Substitutions in a minibinder against an HD domain-containing protein

Target, an HD domain-containing protein from the Terrabacteria group, possibly a single domain of it: MRYPTIEEAEKLLNEAAEMNPGEWVAHNQVAALCANIIAGSCPGMDEKKAYVLGLLHDIGRRFGPGDLKHTLDGYKFMLEMGFEESARICLTHSFPFKDIHSYNGQNDCQAKEAGFLKSYIAAVEYDEYDKLIQLCDLMAYPSGPCAMEKKLVEVVMKKGFSEITIPKWEEYFKIKRFFEEKANCTLDELFK

Starting binder, 64 residues: MPYYPTKEEADRLFEALEVASERGKDGPEAILEALRKGKGPESKEKFRKNLRLLLEVFEEIERQ

Here is the predicted structure of the unmutated complex.
Amino acid sequence: MRYPTIEEAEKLLNEAAEMNPGEWVAHNQVAALCANIIAGSCPGMDEKKAYVLGLLHDIGRRFGPGDLKHTLDGYKFMLEMGFEESARICLTHSFPFKDIHSYNGQNDCQAKEAGFLKSYIAAVEYDEYDKLIQLCDLMAYPSGPCAMEKKLVEVVMKKGFSEITIPKWEEYFKIKRFFEEKANCTLDELFK
Amino acid sequence: MPYYPTKEEADRLFEALEVASERGKDGPEAILEALRKGKGPESKEKFRKNLRLLLEVFEEIERQ
């Protein structure tokens, strides 16, 4: 599995920040920090890999403003560079629940692209790094880490409570429980 | 159509989720099951029913 070094990943993010400045850059930096901290407390995980995967999960935003399309743009970009695992994270980080309609935003993809994404997430088996970045994406305000539960409610305030809300929450709570058991402590303890 | 909670409803929901999460592995699942039992067509009434069920689960967790 291939992903950038820390130095390569930071260079890529800095270039993306010049192309499309915004709070998404700080958000990705916070997600990388969260992923590094959690992975560092989990036996058998690689905290440097976790940092890099978190840092680049929204790298598709380098191509300008977008909603769902940023996942596909990131996937294509990282895949062309030979970074297959970072490319995978670009697609999977938004789908703890494997339904394209569970995305928090607009589907601004062409039909063929949306079809590809739907097929991809249906077929993939998530590993611990997919789950880690799904969790860290949720926890990462540009200003710093926040509790998962606060973010879950904030999303409901902004996007509404719908039929996909509970299935999506169920997956996030499973992921939180998985990492708290693996780390043998709570996320609150890790981030105090 | 999605239901958009009021700030008061959202604050209550946040408190319920936070307490359930702190009470260990059974707390979040009990809350999610209570939310699921409140299923029905729409919207504001469904959300308020779910919030009441959450409050009942929250009280049960506090009694442990």

The site comprises helical stretches of the target at E149–K159 and I166–R177, joined by the loop G160–E163. Nonpolar V153, M157, F161, I166, W169 and F173 lie among charged residues such as E149, E170 and R177. The binder meets this surface mainly with its N-terminal loop and first two helices. All structures and binding outcomes here are predictions from a modeled interface, not measurements. Each mutant alters the running best, initially the starting binder.

1. The mutant A10I, E29D is predicted to bind much more weakly. Beforehand, A10 in the binder's first helix lies against target M157, and E29 in the second forms a salt bridge with target R177. The mutant has no reliable pose, so its contacts are unknown. Branched isoleucine may crowd a space that suits alanine, but the two substitutions are not separated here.

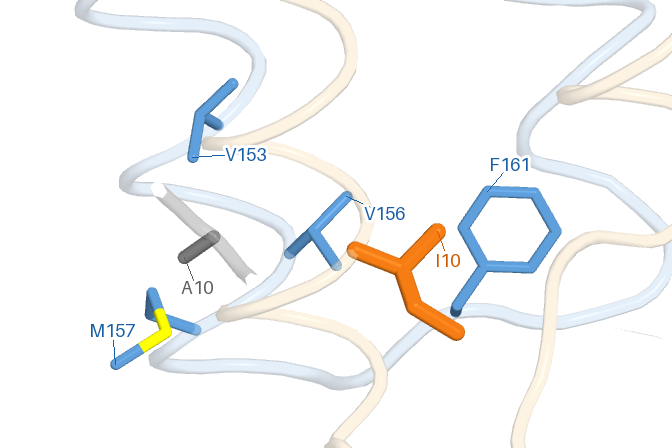
A10I overlaid on the earlier pose near target V153, V156, M157 and F161, with the old side chain gray, the new one orange and target residues blue. Dashes in these pictures mark polar contacts in a single prediction; the discussion ignores those that don't recur across predictions.

2. With Y4E and L17R, predicted affinity decreases sharply. In the running best, loop residue Y4 rests along target K158, K159 and G160, while L17 in the first helix covers target E149, W169 and F173. No dependable pose emerges. Both substitutions put a charge in place of a packing side chain, which probably costs more than nearby opposite charges can repay.

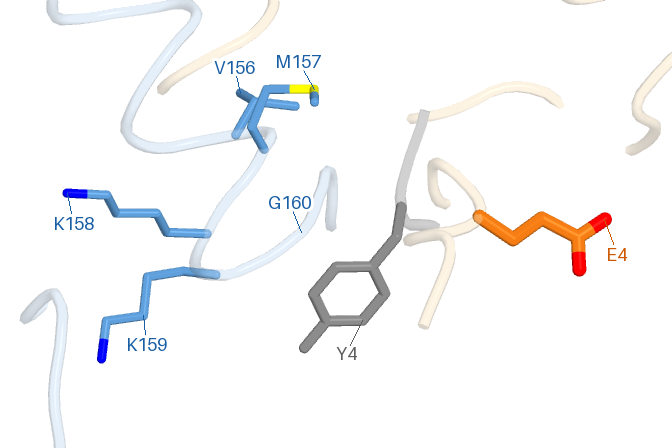
Y4E overlaid on the earlier pose beside target K158, K159 and G160.

3. Combining K25P with E29D gives a mutant that comes out far ahead in the prediction. In the loop before the second helix, K25 had placed a positive side chain against the positive target R177. P25 keeps the contact without the charge, and its backbone gains a hydrogen bond to R177. D29 preserves the salt bridge to that arginine, and binder D26 adds another. Elsewhere, binder Y3 and P5 settle against target F161, while Y4 loses its hydrogen bond to the target K159 backbone. Less repulsion and a stiffer loop may explain the gain, though neither substitution is tested alone. Both are carried forward, and this tolerance of D29 points to A10I as the likelier problem in the first mutant.

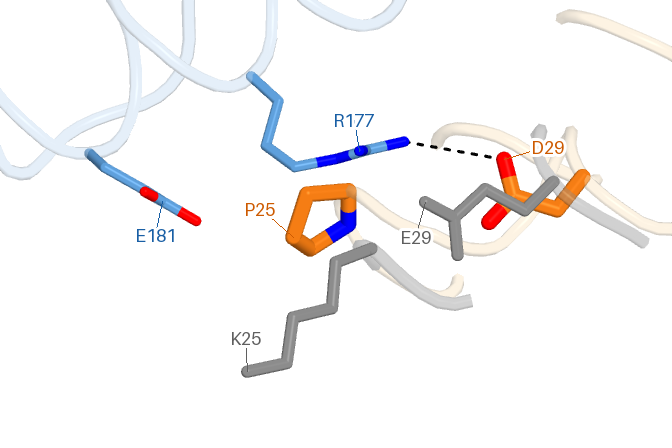
K25P and E29D with target R177 and E181.

4. L13R with L17N falls far behind the running best in the prediction. These first-helix leucines share target W169, with L13 also reaching target V153 and F161, and L17 reaching target E149. The model cannot place the mutant with confidence. Burying charged or polar groups against a largely nonpolar patch means stripping away their water, a plausible reason for the loss.

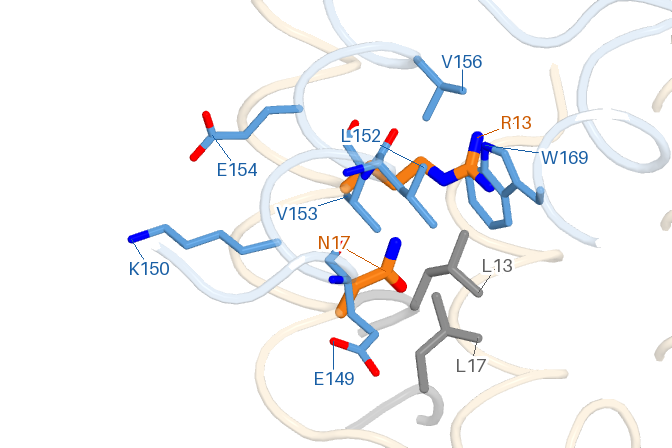
L13R and L17N overlaid on the earlier pose near target E149, V153 and W169.

5. Predicted affinity decreases greatly for L13F, F14Y. Y14 keeps the contacts of F14 with target E149, K150 and V153, but F13 retains only W169, giving up V153 and F161. Binder Y3 and P5 also leave target F161, and the hydrogen bond from P25 to target R177 disappears. New hydrogen bonds, from binder Y4 to target K159 and binder S21 to target K176, do not make up the difference. The bulky ring at position 13 may shift the whole binder, although the added hydroxyl at 14 could contribute.

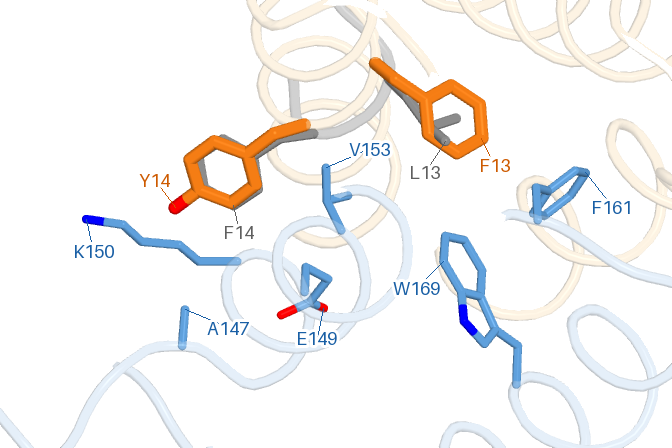
L13F and F14Y with target E149, K150, V153, F161 and W169.

6. The pair K37E, K39R is predicted to bind more tightly. Neither original lysine has a lasting contact with the target, and E37 in the second helix has none either. R39, in the following loop, just grazes target E163 and P167. An arginine near a glutamate is chemically reasonable, but such faint contact does not explain the gain. Both substitutions join the running best.

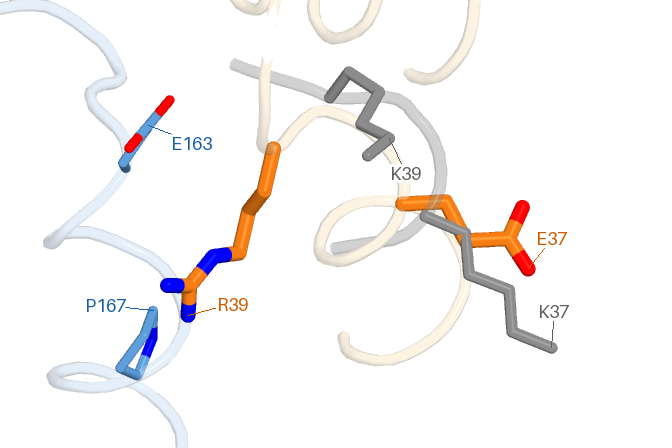
K37E and K39R with target E163 and P167.

7. D26E together with R39K is predicted to bind more weakly. The salt bridge from D26 to target R177 gives way to a glancing contact from E26, while the restored K39 lies against target E163. The lost bridge is a plausible cause, suggesting that side-chain length matters as well as charge, but removing R39 may also count.

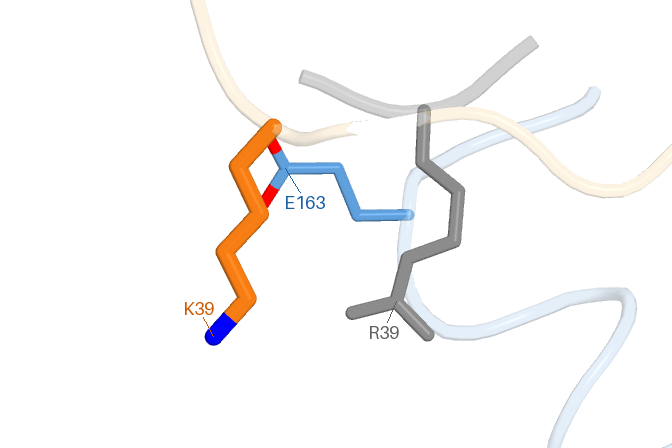
R39K near target E163, with the old binder overlaid on the new pose.

8. For L32V and G40R, the prediction is much weaker binding. L32 in the second helix spans target W169, E170 and F173, whereas the shorter valine reaches only E170. In the next loop, the backbone hydrogen bond from G40 to target E163 is lost, and R40 finds no stable partner. Glycine may permit a backbone shape that arginine disfavors, and either loss could account for the result.

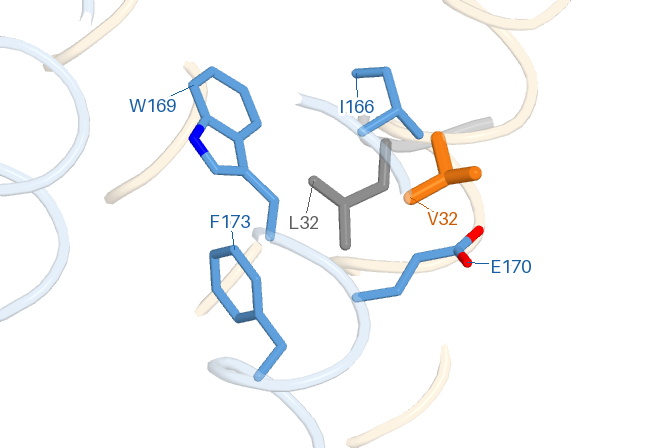
L32V with target I166, W169, E170 and F173.

9. The mutant E15R, E18K leaves predicted affinity essentially unchanged. Neither first-helix glutamate holds a steady target contact, nor does R15. K18 touches target E149 and forms a salt bridge with target D188, while binder L17 and R36 add packing with target F173 and E170, respectively. An exposed salt bridge competes with water and may yield little net benefit. The running best stays as it is.

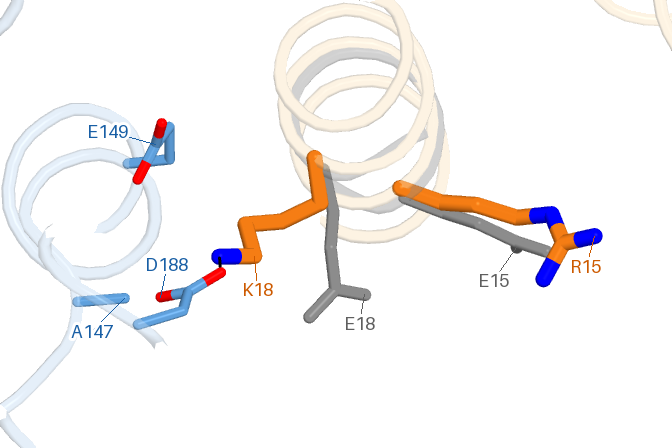
E15R and E18K with target A147, E149 and D188.

10. E18K paired with R48H comes out behind in the prediction. K18 again reaches target E149 and D188, binder L17 again gains target F173, and binder R39 adds a hydrogen bond to the target E163 backbone. Position 48, in the third helix, has no persistent target contact before or after, so the contacts do not explain the decline. Comparison with the previous mutant suggests a cost from R48H or a compensating benefit from E15R.

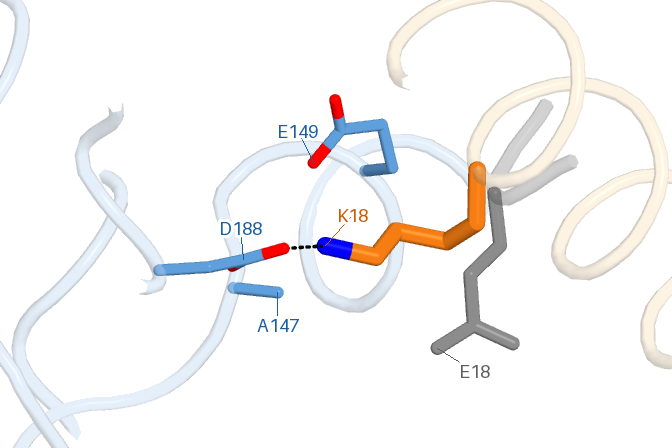
E18K with target A147, E149 and D188.

11. Y4F with R36S is predicted to bind far more weakly. Y4 had lined target K158–G160, and R36 in the second helix had touched target I166 and formed a salt bridge with target E170. No trustworthy pose is found. Phenylalanine keeps the ring, whereas serine lacks both the reach and the charge of arginine, making R36S the more likely cause, though an unconfirmed one.

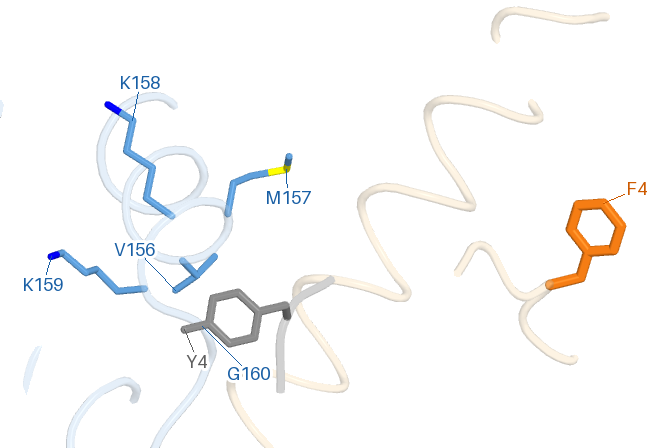
Y4F overlaid on the earlier pose beside target K158, K159 and G160.

12. When Y4E accompanies R36H, predicted affinity decreases steeply. The placement is again uncertain. Glutamate removes the ring that lay along target K158–G160, and histidine, shorter than arginine and mostly uncharged, is unlikely to sustain the salt bridge to target E170.

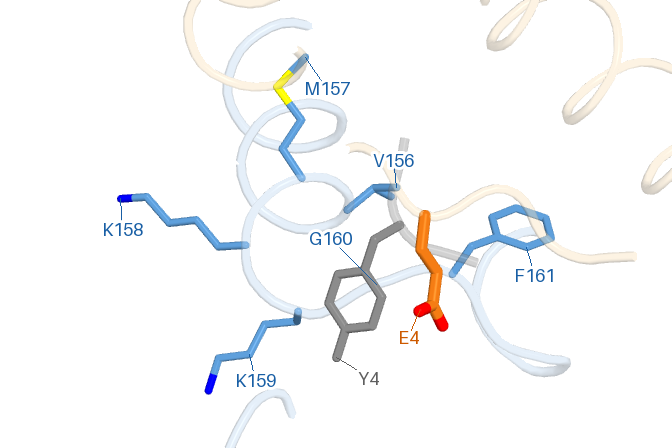
Y4E with target V156 through F161.

13. The substitutions F14I and L32M put the mutant behind in the prediction. M32 keeps the contacts of L32 with target W169, E170 and F173. I14 still meets target K150 and V153 but leaves E149, which binder E18 now touches. Binder L13 also loses target W169, and binder R36 loses target I166. Nonpolar character alone seems insufficient, since these changes of shape appear to loosen neighboring contacts.

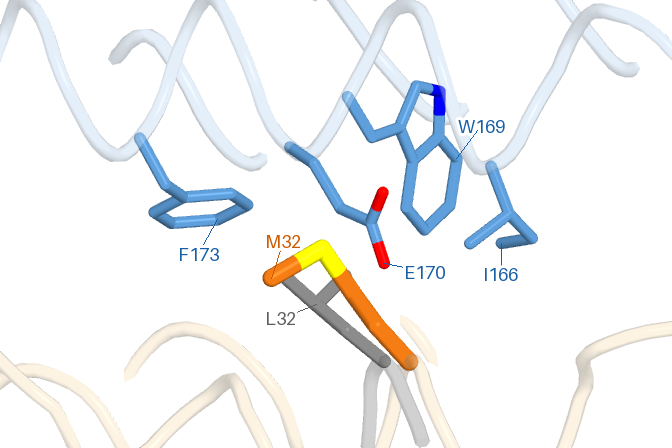
L32M with target I166, W169, E170 and F173.

14. Y4E combined with L13I is predicted to bind much more weakly. With no credible pose, the fate of the Y4 contacts at target K158–G160 and the L13 contacts at target V153 and W169 is unknown. Isoleucine branches closer to the backbone than leucine and may fit poorly. However, every mutant carrying Y4E so far has lost heavily in the prediction, so L13I cannot be singled out.

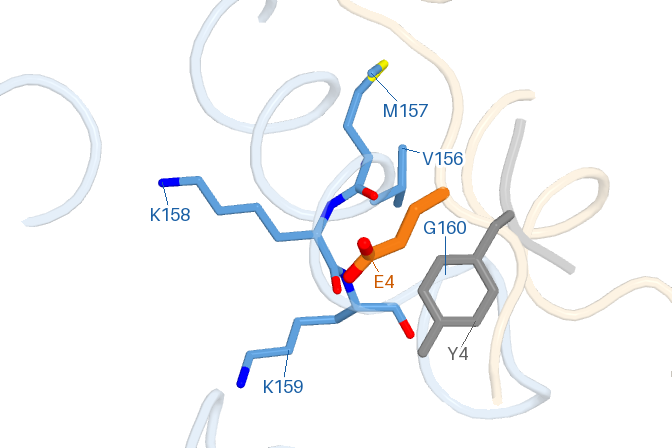
Y4E overlaid on the earlier pose beside target V156 through G160.

15. With A10V and L13V, predicted affinity decreases by a wide margin. A10 had adjoined target M157, and L13 target V153 and W169, but the mutant yields no convincing pose. Valine adds bulk at position 10 and shortens the reach at 13. It also favors helices less than either original residue, so both fit and helix stability may suffer.

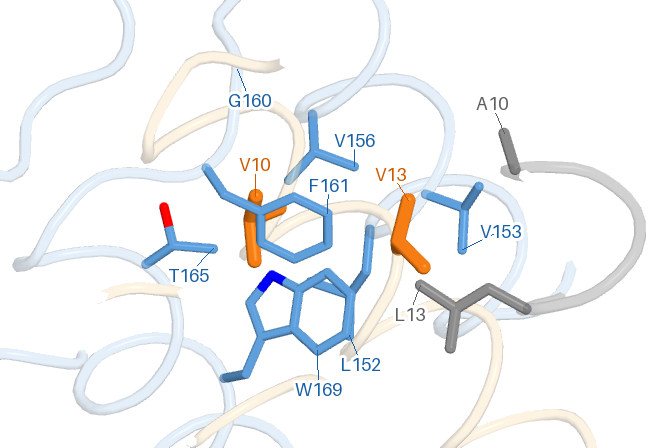
A10V and L13V overlaid on the earlier pose near target V153, V156, F161 and W169.

The best design overall is the sixth mutant, carrying K25P, E29D, K37E and K39R. It has a confidently modeled interface and is predicted to bind far more tightly than the starting binder.

Final binder: MPYYPTKEEADRLFEALEVASERGPDGPDAILEALREGRGPESKEKFRKNLRLLLEVFEEIERQ

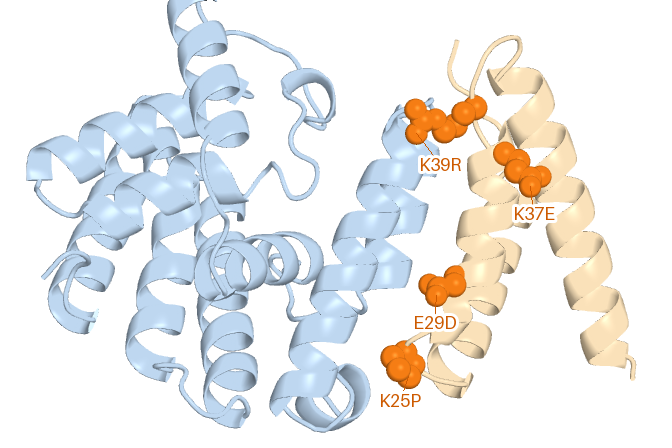
The whole final complex, with the target pale blue, the binder pale orange and side chains that differ from the start as orange spheres.

The predictions favor a binder that covers this target's nonpolar surface with closely fitted side chains: small A10 against target M157, L13 and L17 against target W169, aromatic F14 over target E149, K150 and V153, and L32 across target W169 and F173. Binder Y3, P5 and F47 gather around target F161, with the ring of Y4 along target K158–G160. Around this core, the favored polar arrangement is P25 with short, acidic D26 and D29 at target R177, long, positive R36 at target E170, and the G40 backbone at target E163. E37 and R39 are worth keeping, although their role is unexplained.

The predictions argue against charged or polar replacements for the core leucines, branched residues at binder position 10, reshaped side chains at 13, 14 or 32, glutamate at 4 or 26, and loss of R36 or G40. An extra salt bridge to target D188 brings no evident gain. Because every mutant pairs two substitutions, these preferences for individual positions remain inferences.